# A nanobody against ribosomal protein eL8

A protein surface that mixes nonpolar, polar and charged side chains poses an awkward chemical problem. A binder has to cover the greasy parts while giving the polar groups partners as good as the water they lose. The site considered here, a largely helical face of large ribosomal subunit protein eL8 from Nitrososphaerota, was a surface of this kind.

Target sequence: MGKAYYIKFETPPDLVSPILEALRVAATSGKVKKGTNEVTKAIERGSSKLIIIAEDVEPPEVVAHLPLLCEEQGAAFAFVPTRQDIGKSLGIDVVTAAAAILDAGDAQHIVDQVITSIEKIKGGSSAQ

Starting nanobody, 124 residues: QVQLQESGGGLVQAGGSLRLSCAASEHIVLIQAMGWFRQAPGKEREFVAAITWKTGDTYYADSVKGRFTISRDNAKRTQYLQMSSLKPEDTAVYYCAAALYVSGSFSSEEFDYWGQGTQVTVSS

Modelled complex:
Amino acid sequence: MGKAYYIKFETPPDLVSPILEALRVAATSGKVKKGTNEVTKAIERGSSKLIIIAEDVEPPEVVAHLPLLCEEQGAAFAFVPTRQDIGKSLGIDVVTAAAAILDAGDAQHIVDQVITSIEKIKGGSSAQ
Amino acid sequence: QVQLQESGGGLVQAGGSLRLSCAASEHIVLIQAMGWFRQAPGKEREFVAAITWKTGDTYYADSVKGRFTISRDNAKRTQYLQMSSLKPEDTAVYYCAAALYVSGSFSSEEFDYWGQGTQVTVSS
């Protein structure tokens, strides 16, 4: 299967582990939301610091609106390979298609650095 | 809070050598590259050398090729600039820099963290 159409840019492999670490740390020391509905609400309310979307979501329509909504609202977002990775970072036994960091807690410096890197990547590869 | 700490600057006679060091704080989680810039009085800050953190690839300004060597020790989170065959023209404040992401350019705009600088003075 090819790469899903909602994946708007390639998250560098070197960022994947820091993104998942930020999610894990924020889940214990900050505030996170999980699942497409809660993530959508967080984006619409402007309360998110970083949106994390899995690349292996089937059907892709479950999350396809999230990148577009993030671009409209000015919310930072990134992709990680699998729903399993997101679920594990949250400390749960179920796969999770998307998560939102609302309060990074002890991970604030990681989140800030991830966002800076993503903005550079998007500035270099996208005119949209 | 100091995130990059330079050391090793000083006064040296022409033809001499110095070794600069720069340690990065663990606060900087994402280091893709580190480098050195320098600024002489009345001049623009200029690129000297850079090293990619993971792969160890090195890049040099033409004015220092063959005389300067950049290296890093990932475990100590430290980069080094070995300066040899020093000339009075190398006199400047040398700045350590770290980048979270580089697009293939080593312009100063690519670097996110900067040290306070260390003076290198080469006397004739």

Residues are numbered sequentially along each chain, not by an antibody convention. All structures and outcomes below were computed, and none was tested by experiment.

In the starting model, the nanobody's His27, Val29 and Leu30, in the CDR1 loop, made backbone hydrogen bonds to target Gln113. His27 also lay against target His109, and Leu30 against Leu15, Pro18, Gln113 and Val114. In CDR2, Lys54 formed a salt bridge with target Asp14. In CDR3, Leu100 covered target Gln113 and Thr116, while Tyr101 covered Ser117, Lys120 and Ile121. Target Lys120 also made a hydrogen bond with the backbone of binder Glu110 and a salt bridge with binder Asp112.

Each candidate was made from the current lead, the best design up to that point, and compared with it. Mutations always refer to the binder.

## 1. H27W and D112W

The candidate carrying H27W and D112W was predicted to be a far worse binder than the starting design. Binder His27 had rested on target His109 and bonded through its backbone to Gln113, and binder Asp112 had paired with target Lys120. With tryptophan at both positions, no reliable binding arrangement emerged. Tryptophan is bulky and cannot supply a negative charge, so crowding or the missing salt bridge could have been responsible. The starting design remained the lead.

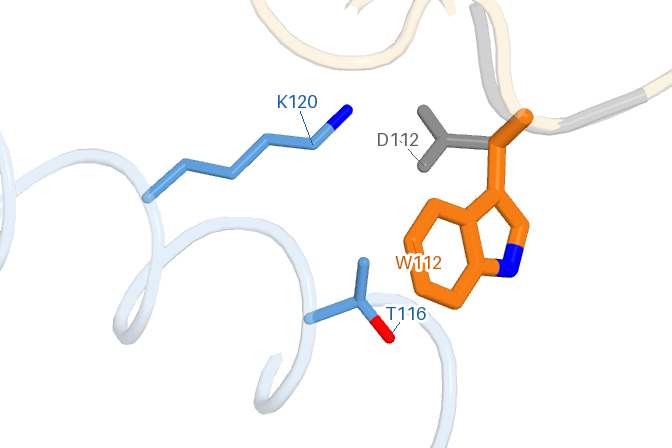
D112W near target Thr116 and Lys120, with the variant laid onto the earlier design's pose; in the close-ups the old side chain is gray, the new one orange and target residues blue. The close-ups each come from a single predicted structure, whose polar contacts are dashed; a bond that most other predictions lack is treated as absent in the text.

## 2. S103R

Versus the current lead, the S103R candidate was predicted to be the stronger binder. Ser103 in CDR3 had made no consistent contact, whereas arginine lay against target Lys120 and Gly124. Arginine beside lysine may seem an unlikely match, but both have long hydrocarbon stems that can touch while their charged tips stay in water. The extra reach probably explained the gain, and S103R was carried forward.

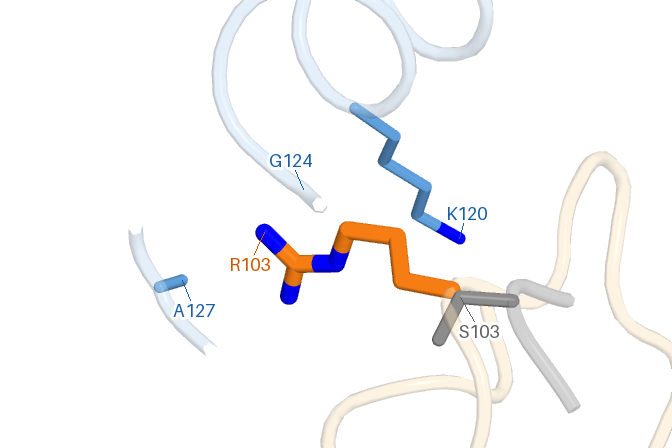
S103R with target Lys120, Gly124 and Ala127.

## 3. E110R and D112F

As a result of E110R and D112F, predicted affinity fell sharply. Both acidic CDR3 residues had engaged target Lys120, Glu110 through its backbone and Asp112 through its charge. After the change, the binder could not be placed with confidence. Removing both acids and adding a positive charge plausibly made the loop unwelcoming to lysine, although the two mutations could not be judged separately. Neither was kept.

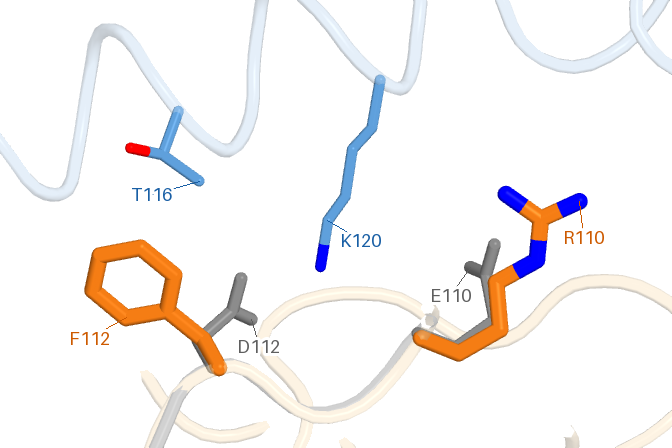
D112F and E110R near target Thr116 and Lys120, with the variant laid onto the earlier design's pose.

## 4. H27N and Y113Q

When H27N and Y113Q were applied, modelled binding went down steeply. In the current lead, binder Tyr113 in CDR3 hydrogen-bonded to target Gln113, which also engaged the backbone of binder His27. The candidate had no dependable pose. Asparagine and glutamine can both form hydrogen bonds, but they may not have reproduced the shape and reach of the rings they replaced. The lead was unchanged.

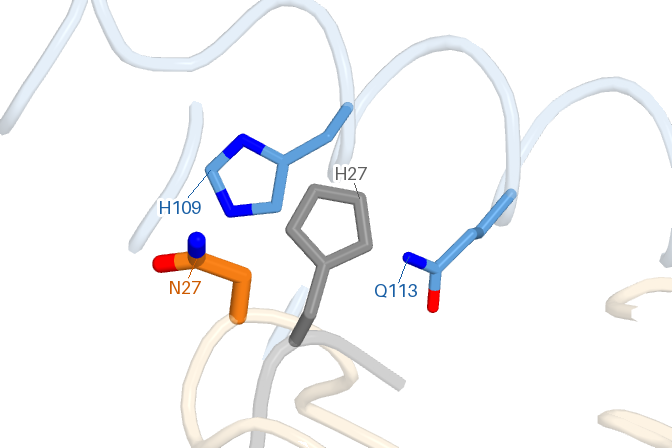
H27N with target His109 and Gln113.

## 5. H27Q

The H27Q candidate was predicted to bind the target much less well than the current lead. Histidine's packing on target His109 and its backbone hydrogen bond both disappeared, leaving glutamine only grazing target Gln113. A side-chain change that costs a backbone bond suggests that the loop itself shifted. In this setting, the flexible glutamine apparently failed to hold CDR1 in place, and the candidate was set aside.

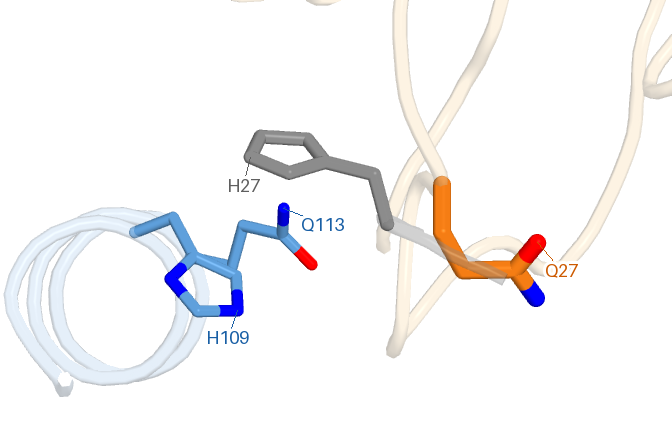
H27Q with target His109 and Gln113.

## 6. L100F, Y101D and Y113K

Against the current lead, the candidate with L100F, Y101D and Y113K was expected to be by far the weaker binder. Leu100 had covered target Gln113 and Thr116. Tyr101 had spanned target Ser117, Lys120 and Ile121, with a backbone bond to Lys120, and binder Tyr113 had bonded to target Gln113. No trustworthy complex was obtained once all three were replaced. Phenylalanine may have been too large, and charged residues are poor substitutes for aromatic surface, but no single mutation could be blamed. All three were discarded.

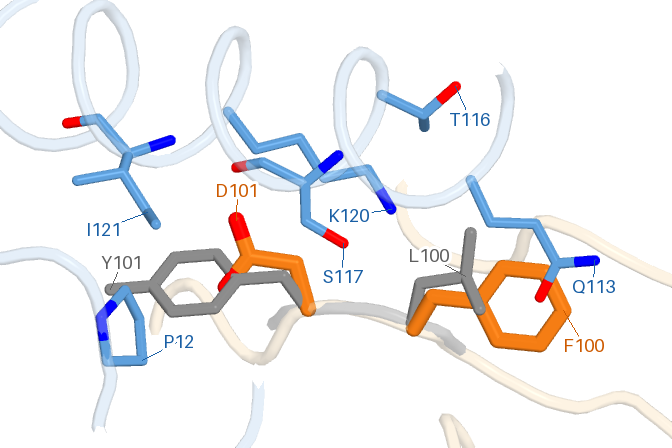
Y101D and L100F near target Gln113, Thr116, Ser117, Lys120 and Ile121, with the variant laid onto the earlier design's pose.

## 7. I28Y and L30K

With I28Y and L30K, computed affinity decreased greatly. Binder Ile28 had only brushed target Gln113, while Leu30 sat against target Asp14 and Leu15. The mutated CDR1 gave no convincing docked position. Lysine might in principle pair with Asp14, but placing its charge beside Leu15 could be costly, and tyrosine may have disturbed the loop. The current lead stood.

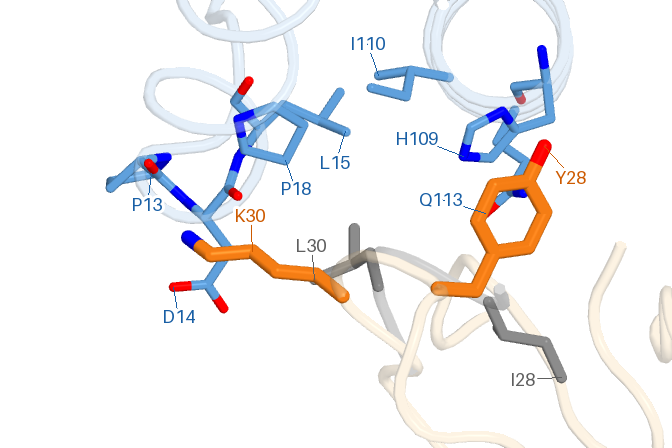
L30K and I28Y near target Asp14, Leu15, Pro18 and Gln113, with the variant laid onto the earlier design's pose.

## 8. L100I and D112K

Once L100I and D112K were introduced, predicted binding dropped a long way. Leu100 had packed on target Gln113 and Thr116, and binder Asp112 had bridged to target Lys120, but the candidate's placement was too uncertain to assign contacts. Isoleucine is a modest change in shape, whereas D112K turns an attraction into a likely repulsion. The charge reversal was thus the more obvious suspect, though it was not tested alone. Neither mutation was retained.

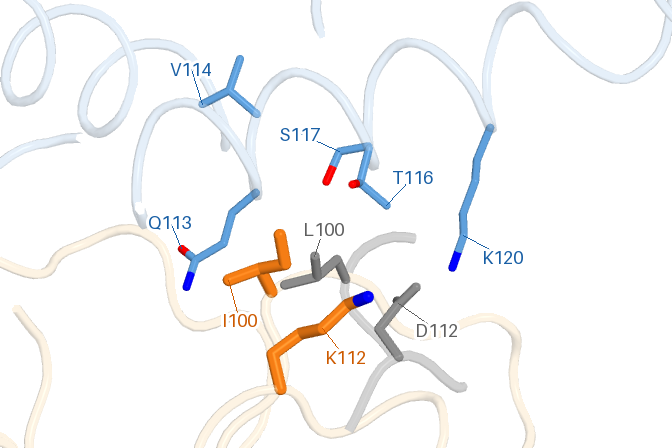
L100I and D112K with target Gln113, Thr116, Ser117 and Lys120.

## 9. H27Q, I28L and A99I

The candidate combining H27Q, I28L and A99I was predicted to be a better binder than the current lead. This time Gln27 kept both the packing on target His109 and the backbone bond to Gln113. Leu28 skimmed target Gln113, as isoleucine had, and Ile99 in CDR3 lightly touched target Lys120, where alanine had made no lasting contact.

Since H27Q alone had been strongly unfavorable in the predictions, one or both companions evidently changed its effect, perhaps by supporting the loops. The small changes in contact did not themselves explain the gain. All three mutations entered the lead.

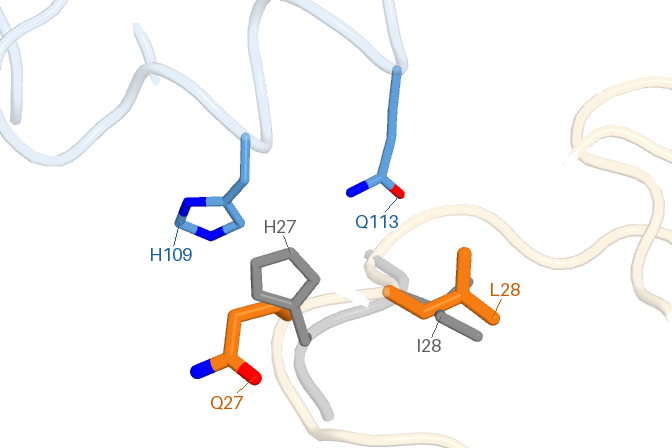
H27Q and I28L with target His109 and Gln113.

## 10. L100V and V102L

Versus the current lead, the candidate with L100V and V102L was modelled as the stronger binder. Val100 preserved leucine's packing on target Gln113 and Thr116, and position 102 had no stable target contact before or after. The new contacts appeared elsewhere: binder Glu110 gained a salt bridge to target Lys120, and binder Asp112 came to rest on target Thr116. The pair may have let CDR3 settle more snugly against the helix. Both mutations were carried forward.

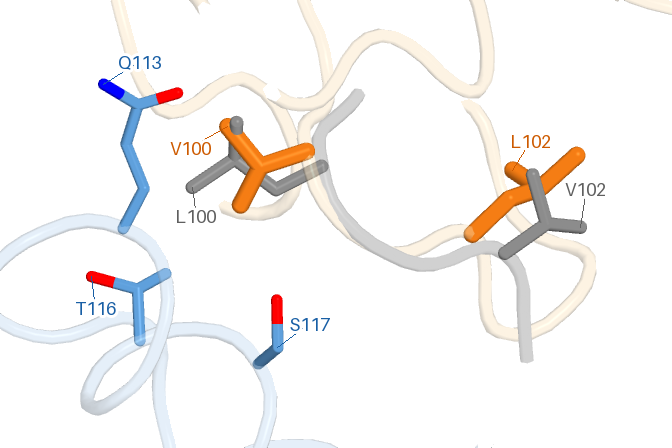
L100V and V102L with target Gln113, Thr116 and Ser117.

## 11. L28V

As a result of L28V, predicted affinity decreased sharply. Either residue made only glancing contact with target Gln113, yet binder Glu110 lost its salt bridge to target Lys120, and binder Asp112 lost its packing on Thr116. A CDR1 mutation had therefore altered CDR3 contacts. Valine is shorter than leucine and branches nearer the backbone, which may have changed how the loops were seated. Leu28 stayed.

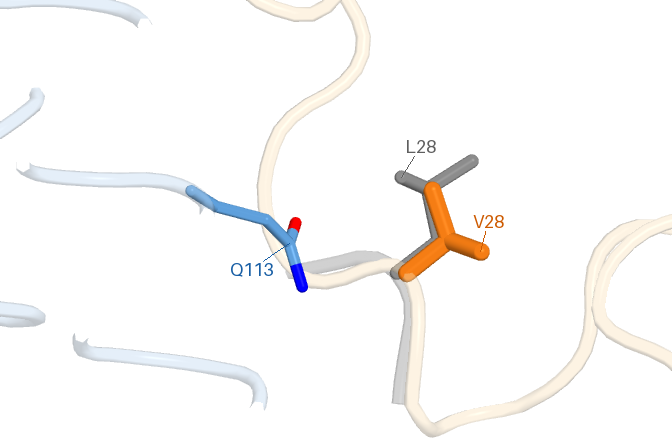
L28V with target Gln113.

## 12. R103Y

When R103Y was applied, computed binding went down. In the current lead, Arg103 lay along target Lys120. Tyrosine gave up that contact, instead packing on target Gly124 and hydrogen-bonding to its backbone. Gly124 sits in a loop near the end of the chain, and a bond to such a potentially mobile segment may be worth less than packing on the helix. Arginine was kept.

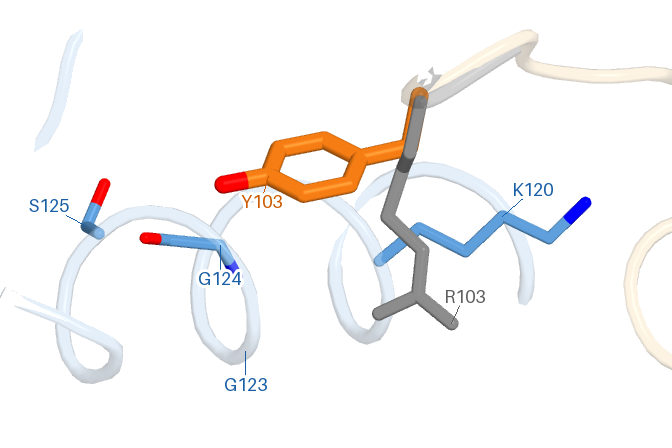
R103Y with target Lys120, Gly123, Gly124 and Ser125.

## 13. V29R and R103S

The candidate with V29R and R103S was predicted to be a much worse binder than the current lead. Arg29 retained valine's packing on target Ile110 and its backbone bond to Gln113, and added a salt bridge to target Glu21. Binder Leu30 also gained contact with target Pro18. In CDR3, however, Ser103 lost arginine's hold on target Lys120, Val100 left target Gln113, and Glu110 lost its salt bridge. The CDR1 gains apparently could not offset these losses, though the effect of V29R alone remained unknown. The lead did not change.

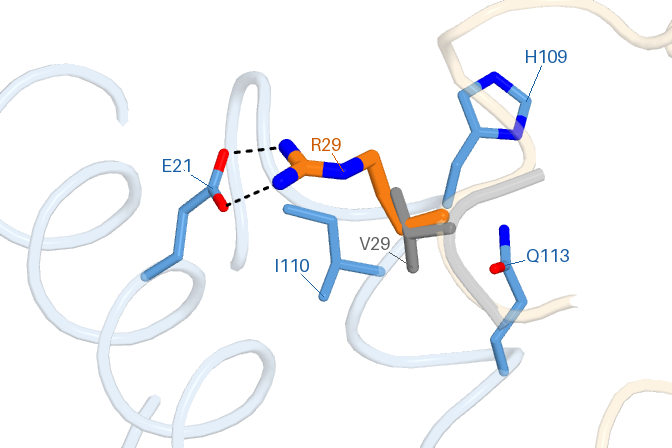
V29R with target Glu21, His109, Ile110 and Gln113.

## 14. I99K

Relative to the current lead, the I99K candidate was expected to be much the weaker binder. Ile99 had just reached target Lys120, and lysine put a like charge close to it. Binder Tyr101 lost its backbone bond to Lys120, Arg103 its packing and Glu110 its salt bridge. Repulsion probably unsettled this whole cluster. Unlike arginine at 103, a lysine at 99 seemed unable to keep its charge out of the way, and Ile99 was retained.

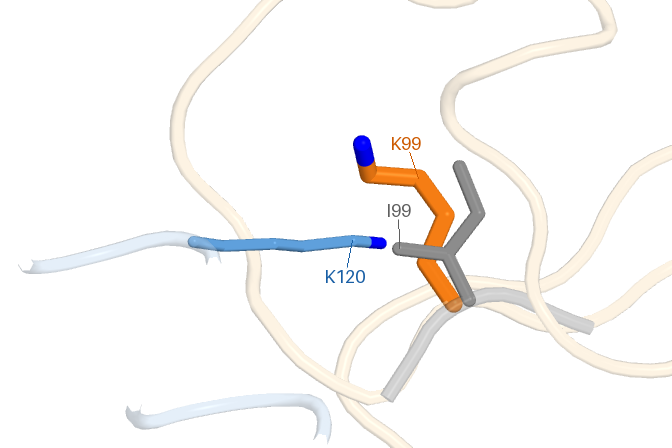
I99K with target Lys120.

## 15. Q27R, K54R and Y101V

With Q27R, K54R and Y101V, modelled affinity decreased greatly. Arg27 kept glutamine's contacts with target His109 and Gln113, but Arg54 failed to maintain the salt bridge to target Asp14 despite having lysine's charge. Val101 still engaged target Ser117 and Lys120 but no longer reached Ile121. Binder Val29 gained contact with target Pro18, while Val100 lost Thr116. The missing salt bridge and reduced nonpolar coverage were both plausible causes, and the candidate was not taken forward.

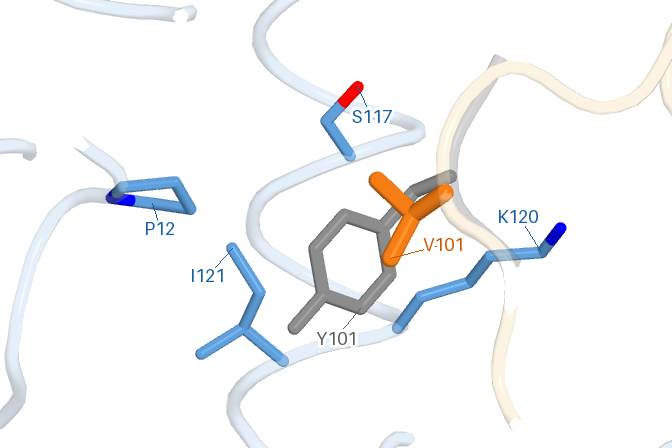
Y101V with target Pro12, Ser117, Lys120 and Ile121.

## What the predictions favored

The best design was candidate 10, which carried H27Q, I28L, A99I, L100V, V102L and S103R. It was predicted to bind far better than the starting nanobody, with a confidently modelled interface.

Final sequence: QVQLQESGGGLVQAGGSLRLSCAASEQLVLIQAMGWFRQAPGKEREFVAAITWKTGDTYYADSVKGRFTISRDNAKRTQYLQMSSLKPEDTAVYYCAAIVYLRGSFSSEEFDYWGQGTQVTVSS

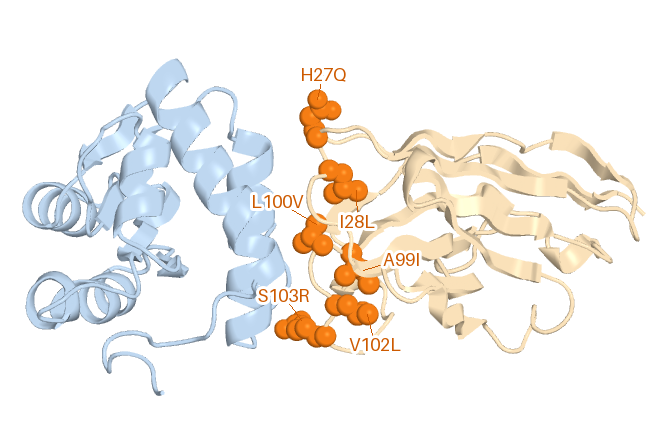
The whole final complex, with the target in pale blue, the binder in pale orange and the side chains that differ from the start as orange spheres.

The predictions favored a binder organized around target Gln113 and Lys120. Gln113 was held by the backbone of binder Gln27, Val29 and Leu30, with Val100 and Tyr113 packed against it. Nonpolar side chains at binder positions 29 and 30 covered target Ile110 and Leu15, and Lys54 paired with target Asp14. Glutamine suited position 27 only in the company of the changes at 28 and 99.

Around target Lys120, the models favored acids at binder positions 110 and 112, a long arginine at 103, and a tyrosine at 101 large enough to reach target Ile121. They also favored a compact valine at 100 together with Leu102, and the aliphatic Leu28 and Ile99, although those last three residues made little or no direct contact.

The predictions argued against lysine at 99, valine at 28 and tyrosine at 103, each of which was tested alone. Less directly, they argued against replacing the acids at 110 and 112, putting a charge at 30 or 101, or giving up Lys54. New contacts at the edge of the site were not favored when they came at the expense of the hold on target Lys120.